Biochemist: The target is the putative septation protein SpoVG from a Clostridiales bacterium: MVITDVKVRRINSDSKMKAVVSITIDDMFVVHDIKIIDGINGLFVAMPSRKIGDSDYRDIAHPINSETRSYLQEVIFKAYQEQIAADQEAAEQVDVADEAL

The starting binder is a nanobody, numbered sequentially along its chain: DVQLVESGGGLVNPGGSLRLSCAASGRTSGILIVGWFRQAPGKEREFVVAIYGDDETDDAVSLEGRFTISRDNAKNTVYLQINSLRPEDTAVYYCASTYLEDDGDDGQPEIEDYWGQGTLVTVSS

The predicted pose of the binder on its target:
Amino acid sequence: MVITDVKVRRINSDSKMKAVVSITIDDMFVVHDIKIIDGINGLFVAMPSRKIGDSDYRDIAHPINSETRSYLQEVIFKAYQEQIAADQEAAEQVDVADEAL
Amino acid sequence: DVQLVESGGGLVNPGGSLRLSCAASGRTSGILIVGWFRQAPGKEREFVVAIYGDDETDDAVSLEGRFTISRDNAKNTVYLQINSLRPEDTAVYYCASTYLEDDGDDGQPEIEDYWGQGTLVTVSS
Repeated sequence: MVITDVKVRRINSDSKMKAVVSITIDDMFVVHDIKIIDGINGLFVAMPSRKIGDSDYRDIAHPINSETRSYLQEVIFKAYQEQIAADQEAAEQVDVADEAL
Repeated sequence: DVQLVESGGGLVNPGGSLRLSCAASGRTSGILIVGWFRQAPGKEREFVVAIYGDDETDDAVSLEGRFTISRDNAKNTVYLQINSLRPEDTAVYYCASTYLEDDGDDGQPEIEDYWGQGTLVTVSS
């Protein structure tokens, strides 16, 4: 299993829900609504879930072993940091252009 | 709201074992992670071990696997088994959890952290 694409969306560094992520597996299968959350032990990846009761949720897609879970987190966190860096560089380019006027 | 209550702390001899309990009450669904932390006198609170919604666990490497987390969903209780106790394990042990809150607005779900009051573990020298 290889993650072949990661799209990081809805980045909010001021919130405990830091981002919403989609992954593509083997260029064949997509998992949406993955979340990056800043919880009691720092950042972790929450898989998409559905509500099955008043306050009860169940993951609809998830890794079934620790090796796969670690791989998913590693790839997703790398993409998250890269997207933050890219957004920061774009903002700096706009600021520099404005100041040059 | 969620309440976390730790129990099972006390005085133990070196080399002994102890099991701590963390009972959750209130809203107990939507749990993303439950973990144990500890704070020794004069030190910063440190991570011990955690269990995720998929039953995966993560433990502090420096604790050499002496600390094991488990969960009983029927009782909404998480346990910390501490083995081969040493005097440096003396600390207040805290249970903590992160929840996904759906407040019914159909807006953004909220993430909430909850902490227990702590239970003291003392290992005699």

Where do they meet?

Structural biologist: Binder L32, I33, F37 and T98 gather around target I40 and F44. CDR3 also reaches target K16, M17, K51 and Y57, while CDR2 meets target R69. All structures and binding effects here come from computation, not measurement. Each mutant is compared with the template, the best design so far.

Biochemist: How would G53R change the interaction with the target?

Structural biologist: It is predicted to strengthen it. This CDR2 glycine has no steady contact, whereas arginine lies against target Y57 and forms a salt bridge with target D59. The new charge pair probably outweighs the loss of another, between binder D102 and target K51. G53R enters the template.

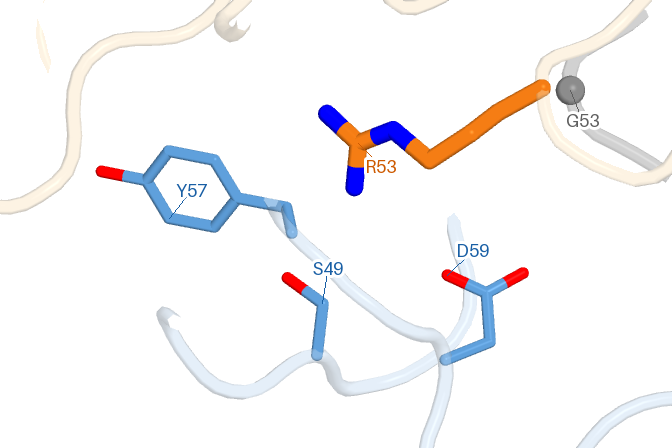
G53R near target S49, Y57 and D59, with the old side chain gray, the new one orange and target residues blue. The close-ups each come from a single predicted structure, whose polar contacts are dashed; the text follows the consensus of the predictions, so the two can differ.

Biochemist: Suppose we introduce S29A. What happens to binding?

Structural biologist: Predicted binding stays put. Serine in CDR1 rests on target S55; alanine touches both S55 and D56, and binder Y52 picks up target R69. The hydroxyl seems dispensable, but with no gain we keep S29.

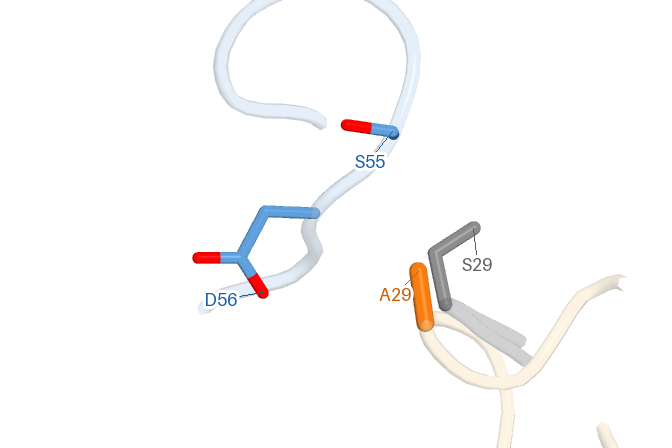
S29A beside target S55 and D56.

Biochemist: Would you expect S97P/D113H to bind less well than the template?

Structural biologist: Yes, far weaker binding is expected. In CDR3, S97 only grazes target I40, but D113 pairs with target K16 and sits against G39 and I40. The mutant has no reliable docking position. Histidine removes the negative charge and proline may distort the backbone, though we cannot apportion the blame.

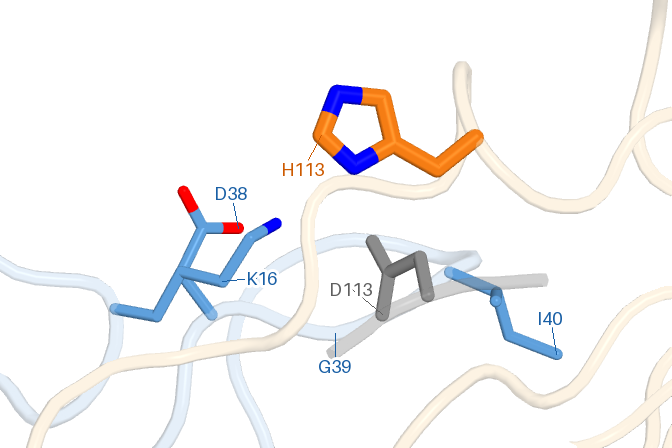
D113H, overlaid on the template's pose, with target K16, D38, G39 and I40.

Biochemist: Would G107D be worth keeping for binding?

Structural biologist: Not especially; computed binding barely changes. Neither glycine nor aspartate at this CDR3 position makes lasting contact with the target, so the added charge apparently finds no partner.

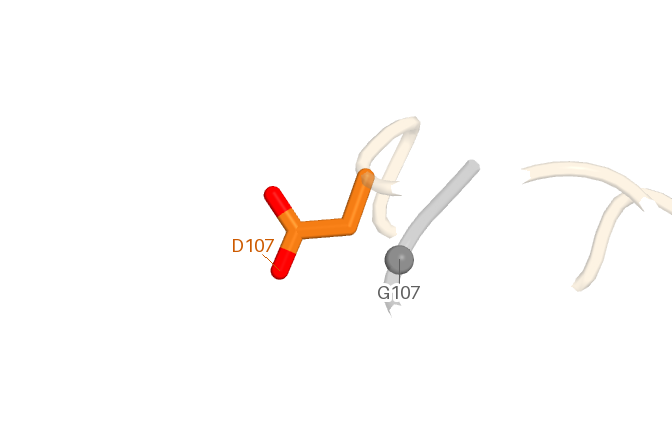
G107D, with no target residue near enough to draw.

Biochemist: Is T98V enhancing, neutral or detrimental for predicted affinity?

Structural biologist: Strongly detrimental, in the model. T98 in CDR3 nestles against target G39 and F44 and hydrogen-bonds to the backbone of I40. With valine, the nanobody cannot be placed confidently. Valine has nearly the same shape but a methyl in place of the hydroxyl, which suggests that the hydrogen bond is an anchor. T98 stays.

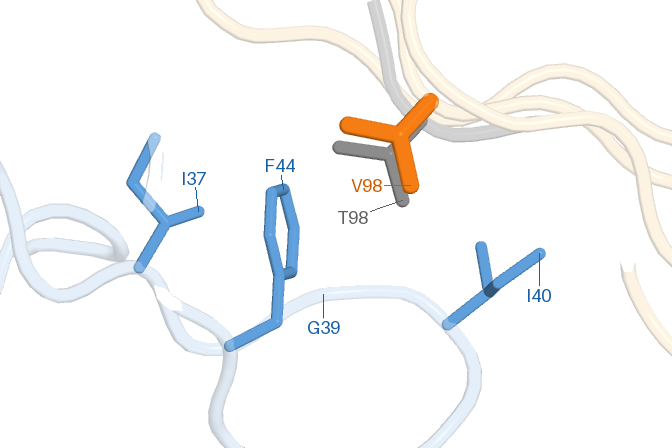
T98V among target I37, G39, I40 and F44.

Biochemist: What would I33T do to the interaction?

Structural biologist: It is predicted to weaken it. Both residues at this CDR1 position touch target I40 and F44, and the mutant even adds the contact of binder Y52 with target R69. The likely cost is chemical: threonine brings a polar hydroxyl to a hydrophobic patch. We retain isoleucine.

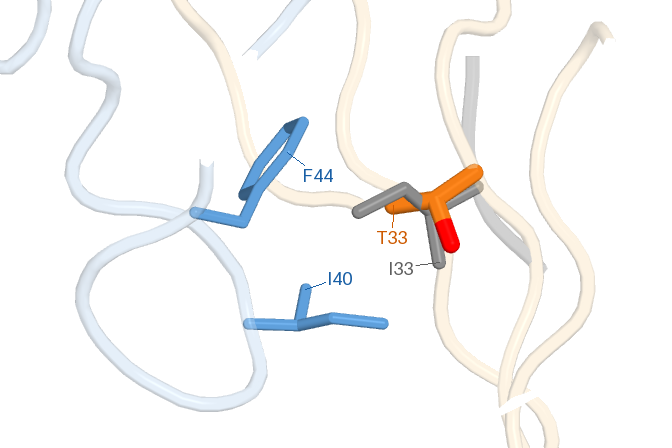
I33T next to target I40 and F44.

Biochemist: Say we make R53Q. What happens?

Structural biologist: Modelled binding decreases. Arginine contacts target Y57 and pairs with D59, while glutamine merely brushes them. It is shorter and uncharged, and losing the salt bridge is a plausible cause.

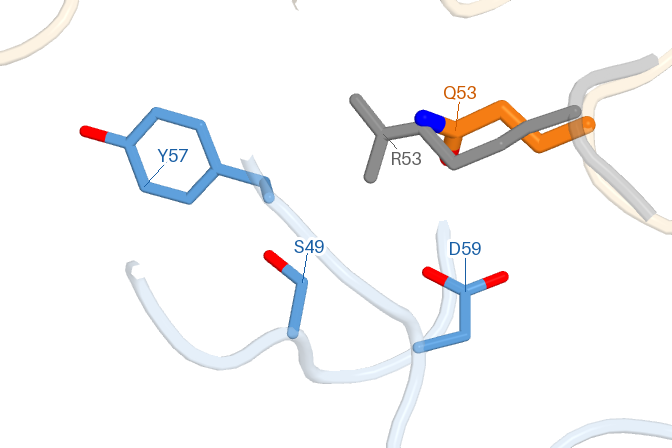
R53Q with target S49, Y57 and D59.

Biochemist: Should we anticipate weaker binding from S29R?

Structural biologist: No, comparable binding is anticipated. The contact moves from target S55 to D56, where arginine forms a salt bridge. Binder Y52 gains target R69 and binder E56 gains target S66, while binder R53 leaves target Y57. These changes may cancel, or an exposed charge pair may be worth little in water. The template is unchanged.

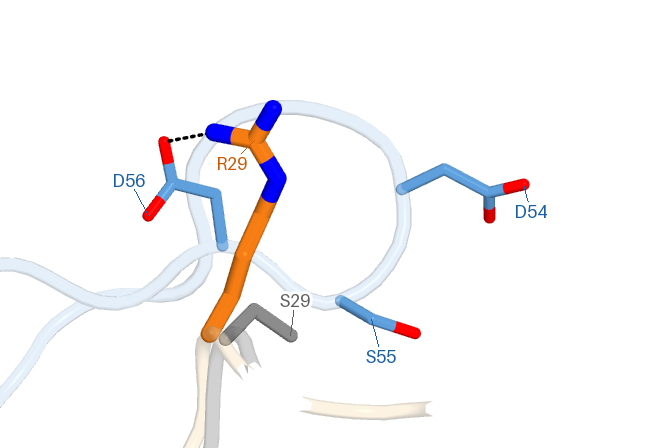
S29R alongside target D54, S55 and D56.

Biochemist: Is S97T/T98I worth adopting?

Structural biologist: No, predicted binding falls steeply, and no dependable pose emerges. In the template, S97 scarcely meets target I40, while T98 hydrogen-bonds to its backbone and contacts G39 and F44. Isoleucine, like valine, has no hydroxyl to offer. That fits the T98V result, although S97T may contribute too.

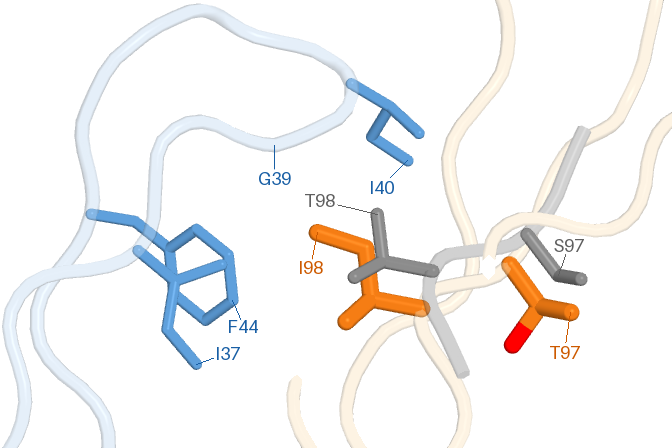
S97T/T98I near target I37, G39, I40 and F44.

Biochemist: How would you classify R53Y?

Structural biologist: Detrimental to computed affinity. Tyrosine hydrogen-bonds to the backbone of target M47 and leans on D59, but gives up arginine's salt bridge and its contact with target Y57. A neutral hydrogen bond seems a poor substitute for the charge pair.

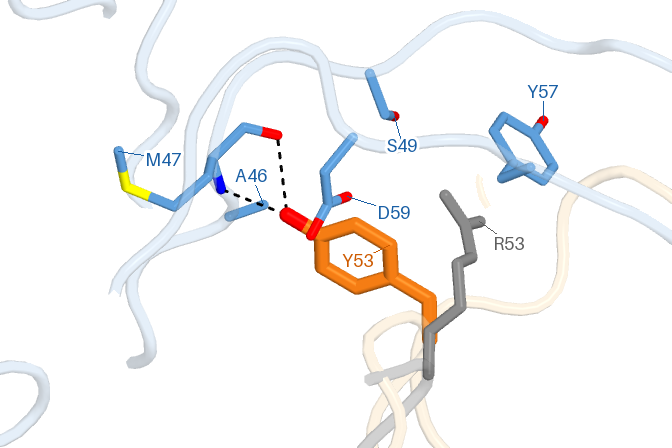
R53Y with target A46, M47, S49, Y57 and D59.

Biochemist: How would R53K affect the interaction?

Structural biologist: It likely wouldn't change it, going by the prediction. Lysine loses the contact with target Y57 but preserves the salt bridge to D59. That points to positive charge as the useful feature here. With nothing gained, arginine remains.

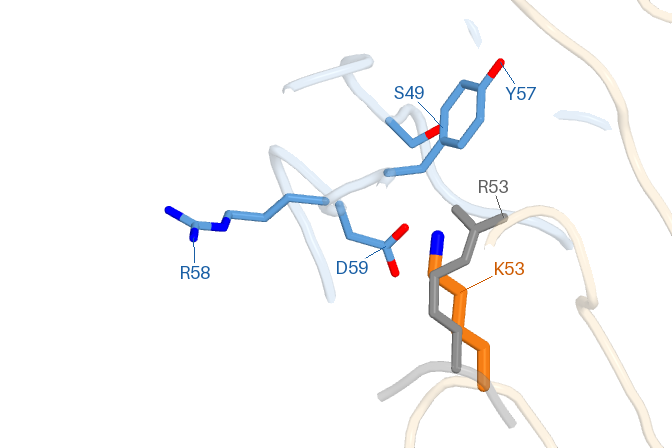
R53K with target S49, Y57, R58 and D59.

Biochemist: What happens if we introduce Y52D/D113W?

Structural biologist: Predicted binding decreases, and the binding geometry becomes uncertain. Y52 in CDR2 lightly touches target F44, so aspartate could put a charge beside a hydrophobic ring. Tryptophan cannot reproduce D113's salt bridge with target K16 and may crowd G39 and I40. Either replacement could be responsible, and neither is kept.

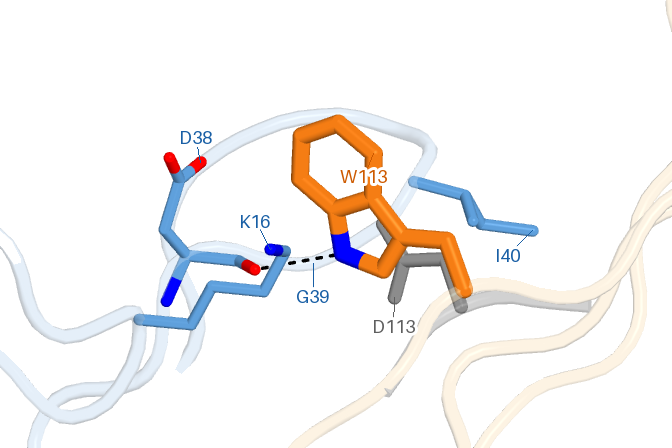
D113W near target K16, D38, G39 and I40.

Biochemist: Would you expect R53F to fall below the template?

Structural biologist: Yes, weaker binding is expected. Arginine engages target Y57 and D59, but the phenylalanine mutant yields no trustworthy pose from which to read contacts. Its ring offers the aspartate no charge, which is consistent with the other neutral residues here.

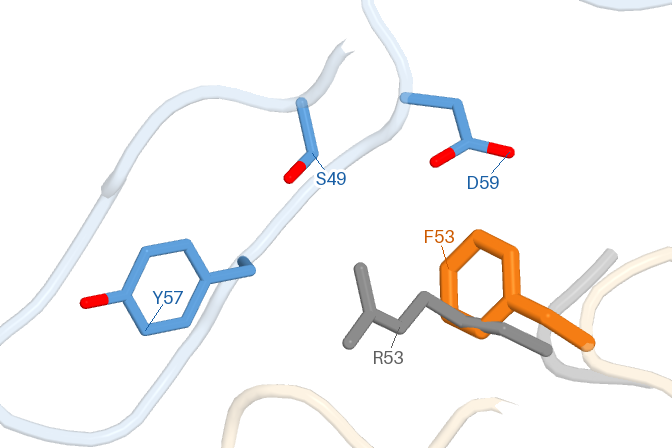
R53F with target S49, Y57 and D59.

Biochemist: Would I33V be worth keeping?

Structural biologist: Not particularly; modelled binding hardly moves. Valine maintains isoleucine's contacts with target I40 and F44, and binder Y52 again reaches target R69. Valine and threonine are similar in size, so their different outcomes suggest that nonpolar character matters more than length here. I33 stays.

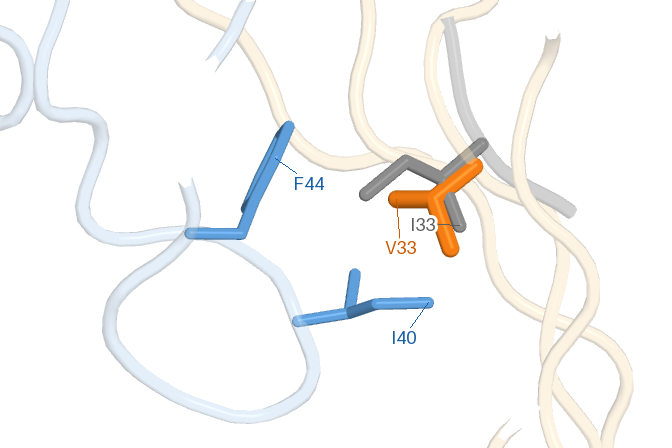
I33V next to target I40 and F44.

Biochemist: Is E56P/D102L enhancing, neutral or detrimental?

Structural biologist: Strongly enhancing, by prediction. In CDR2, E56 rests on target R69, whereas proline settles against target I64, N65 and S66. In CDR3, D102 has only a glancing contact with target Y57; leucine lies against R50 and Y57, and its backbone hydrogen-bonds to Y57.

Elsewhere, binder S29 gains a hydrogen bond to the backbone of target D56, binder Y52 and D54 contact target R69, and binder R53 slips off target Y57. Shedding two acidic side chains may let both loops sit closer, but we cannot credit either replacement alone. Both enter the template.

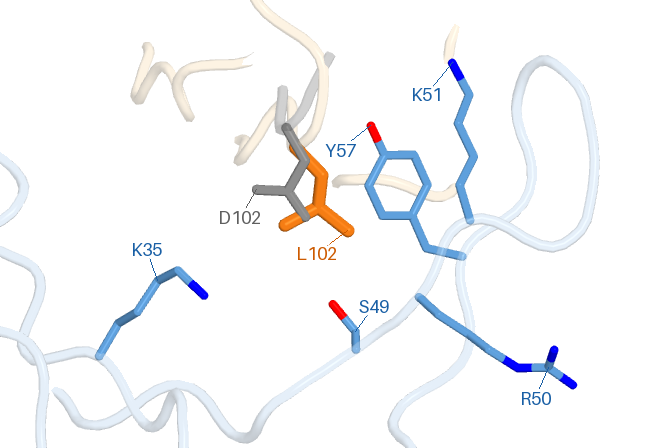
D102L among target K35, S49, R50, K51 and Y57.

Biochemist: How would P56T change the interaction?

Structural biologist: It is predicted to strengthen it. Threonine keeps proline's contacts with target I64, N65 and S66, adds P63 and R69, and hydrogen-bonds to R69. A small polar side chain seems to suit this junction of loop and helix.

The surroundings shift as well. Binder L32 gains target A46, and binder R27 is no longer near the like charge of target K51. Binder D54 trades packing on target R69 for H62 and approaches the like charge of D59, while binder D55 loses a salt bridge to R69. The gain may therefore reflect more than the new hydrogen bond. T56 is carried forward.

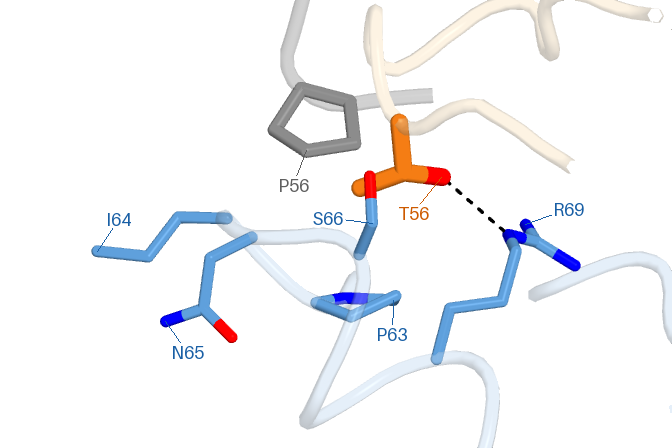
P56T with target P63, I64, N65, S66 and R69.

Biochemist: Which design comes out best overall?

Structural biologist: The one carrying G53R/E56T/D102L relative to the start. It has a confidently modelled interface and far better predicted binding than the starting nanobody.

Its sequence is: DVQLVESGGGLVNPGGSLRLSCAASGRTSGILIVGWFRQAPGKEREFVVAIYRDDTTDDAVSLEGRFTISRDNAKNTVYLQINSLRPEDTAVYYCASTYLELDGDDGQPEIEDYWGQGTLVTVSS

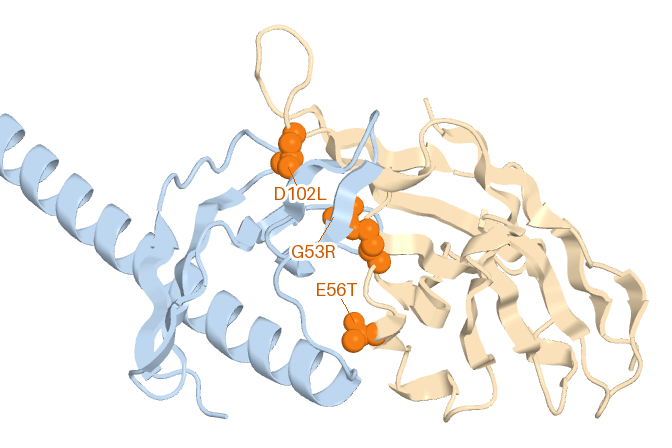
The final complex, with the target pale blue, the binder pale orange and side chains that differ from the start as orange spheres.

Biochemist: So what does this target want from a binder?

Structural biologist: Around target I40 and F44, the predictions favor a nonpolar residue at binder position 33, isoleucine or valine, together with threonine at 98 to hydrogen-bond to the I40 backbone. Opposite target D59, they favor arginine or lysine at 53. Against target P63 through S66 and R69, they prefer threonine at 56 to proline. Leucine at 102 beside target Y57 belongs to the best design, though its own contribution is never isolated.

Keeping binder D113 paired with target K16 and retaining Y52 look prudent, with the caveat that both are altered only in double mutants. Binder positions 29 and 107 tolerate the replacements tried without predicted benefit. The models argue against a neutral residue at 53, a hydroxyl at 33, and a purely hydrophobic side chain at 98.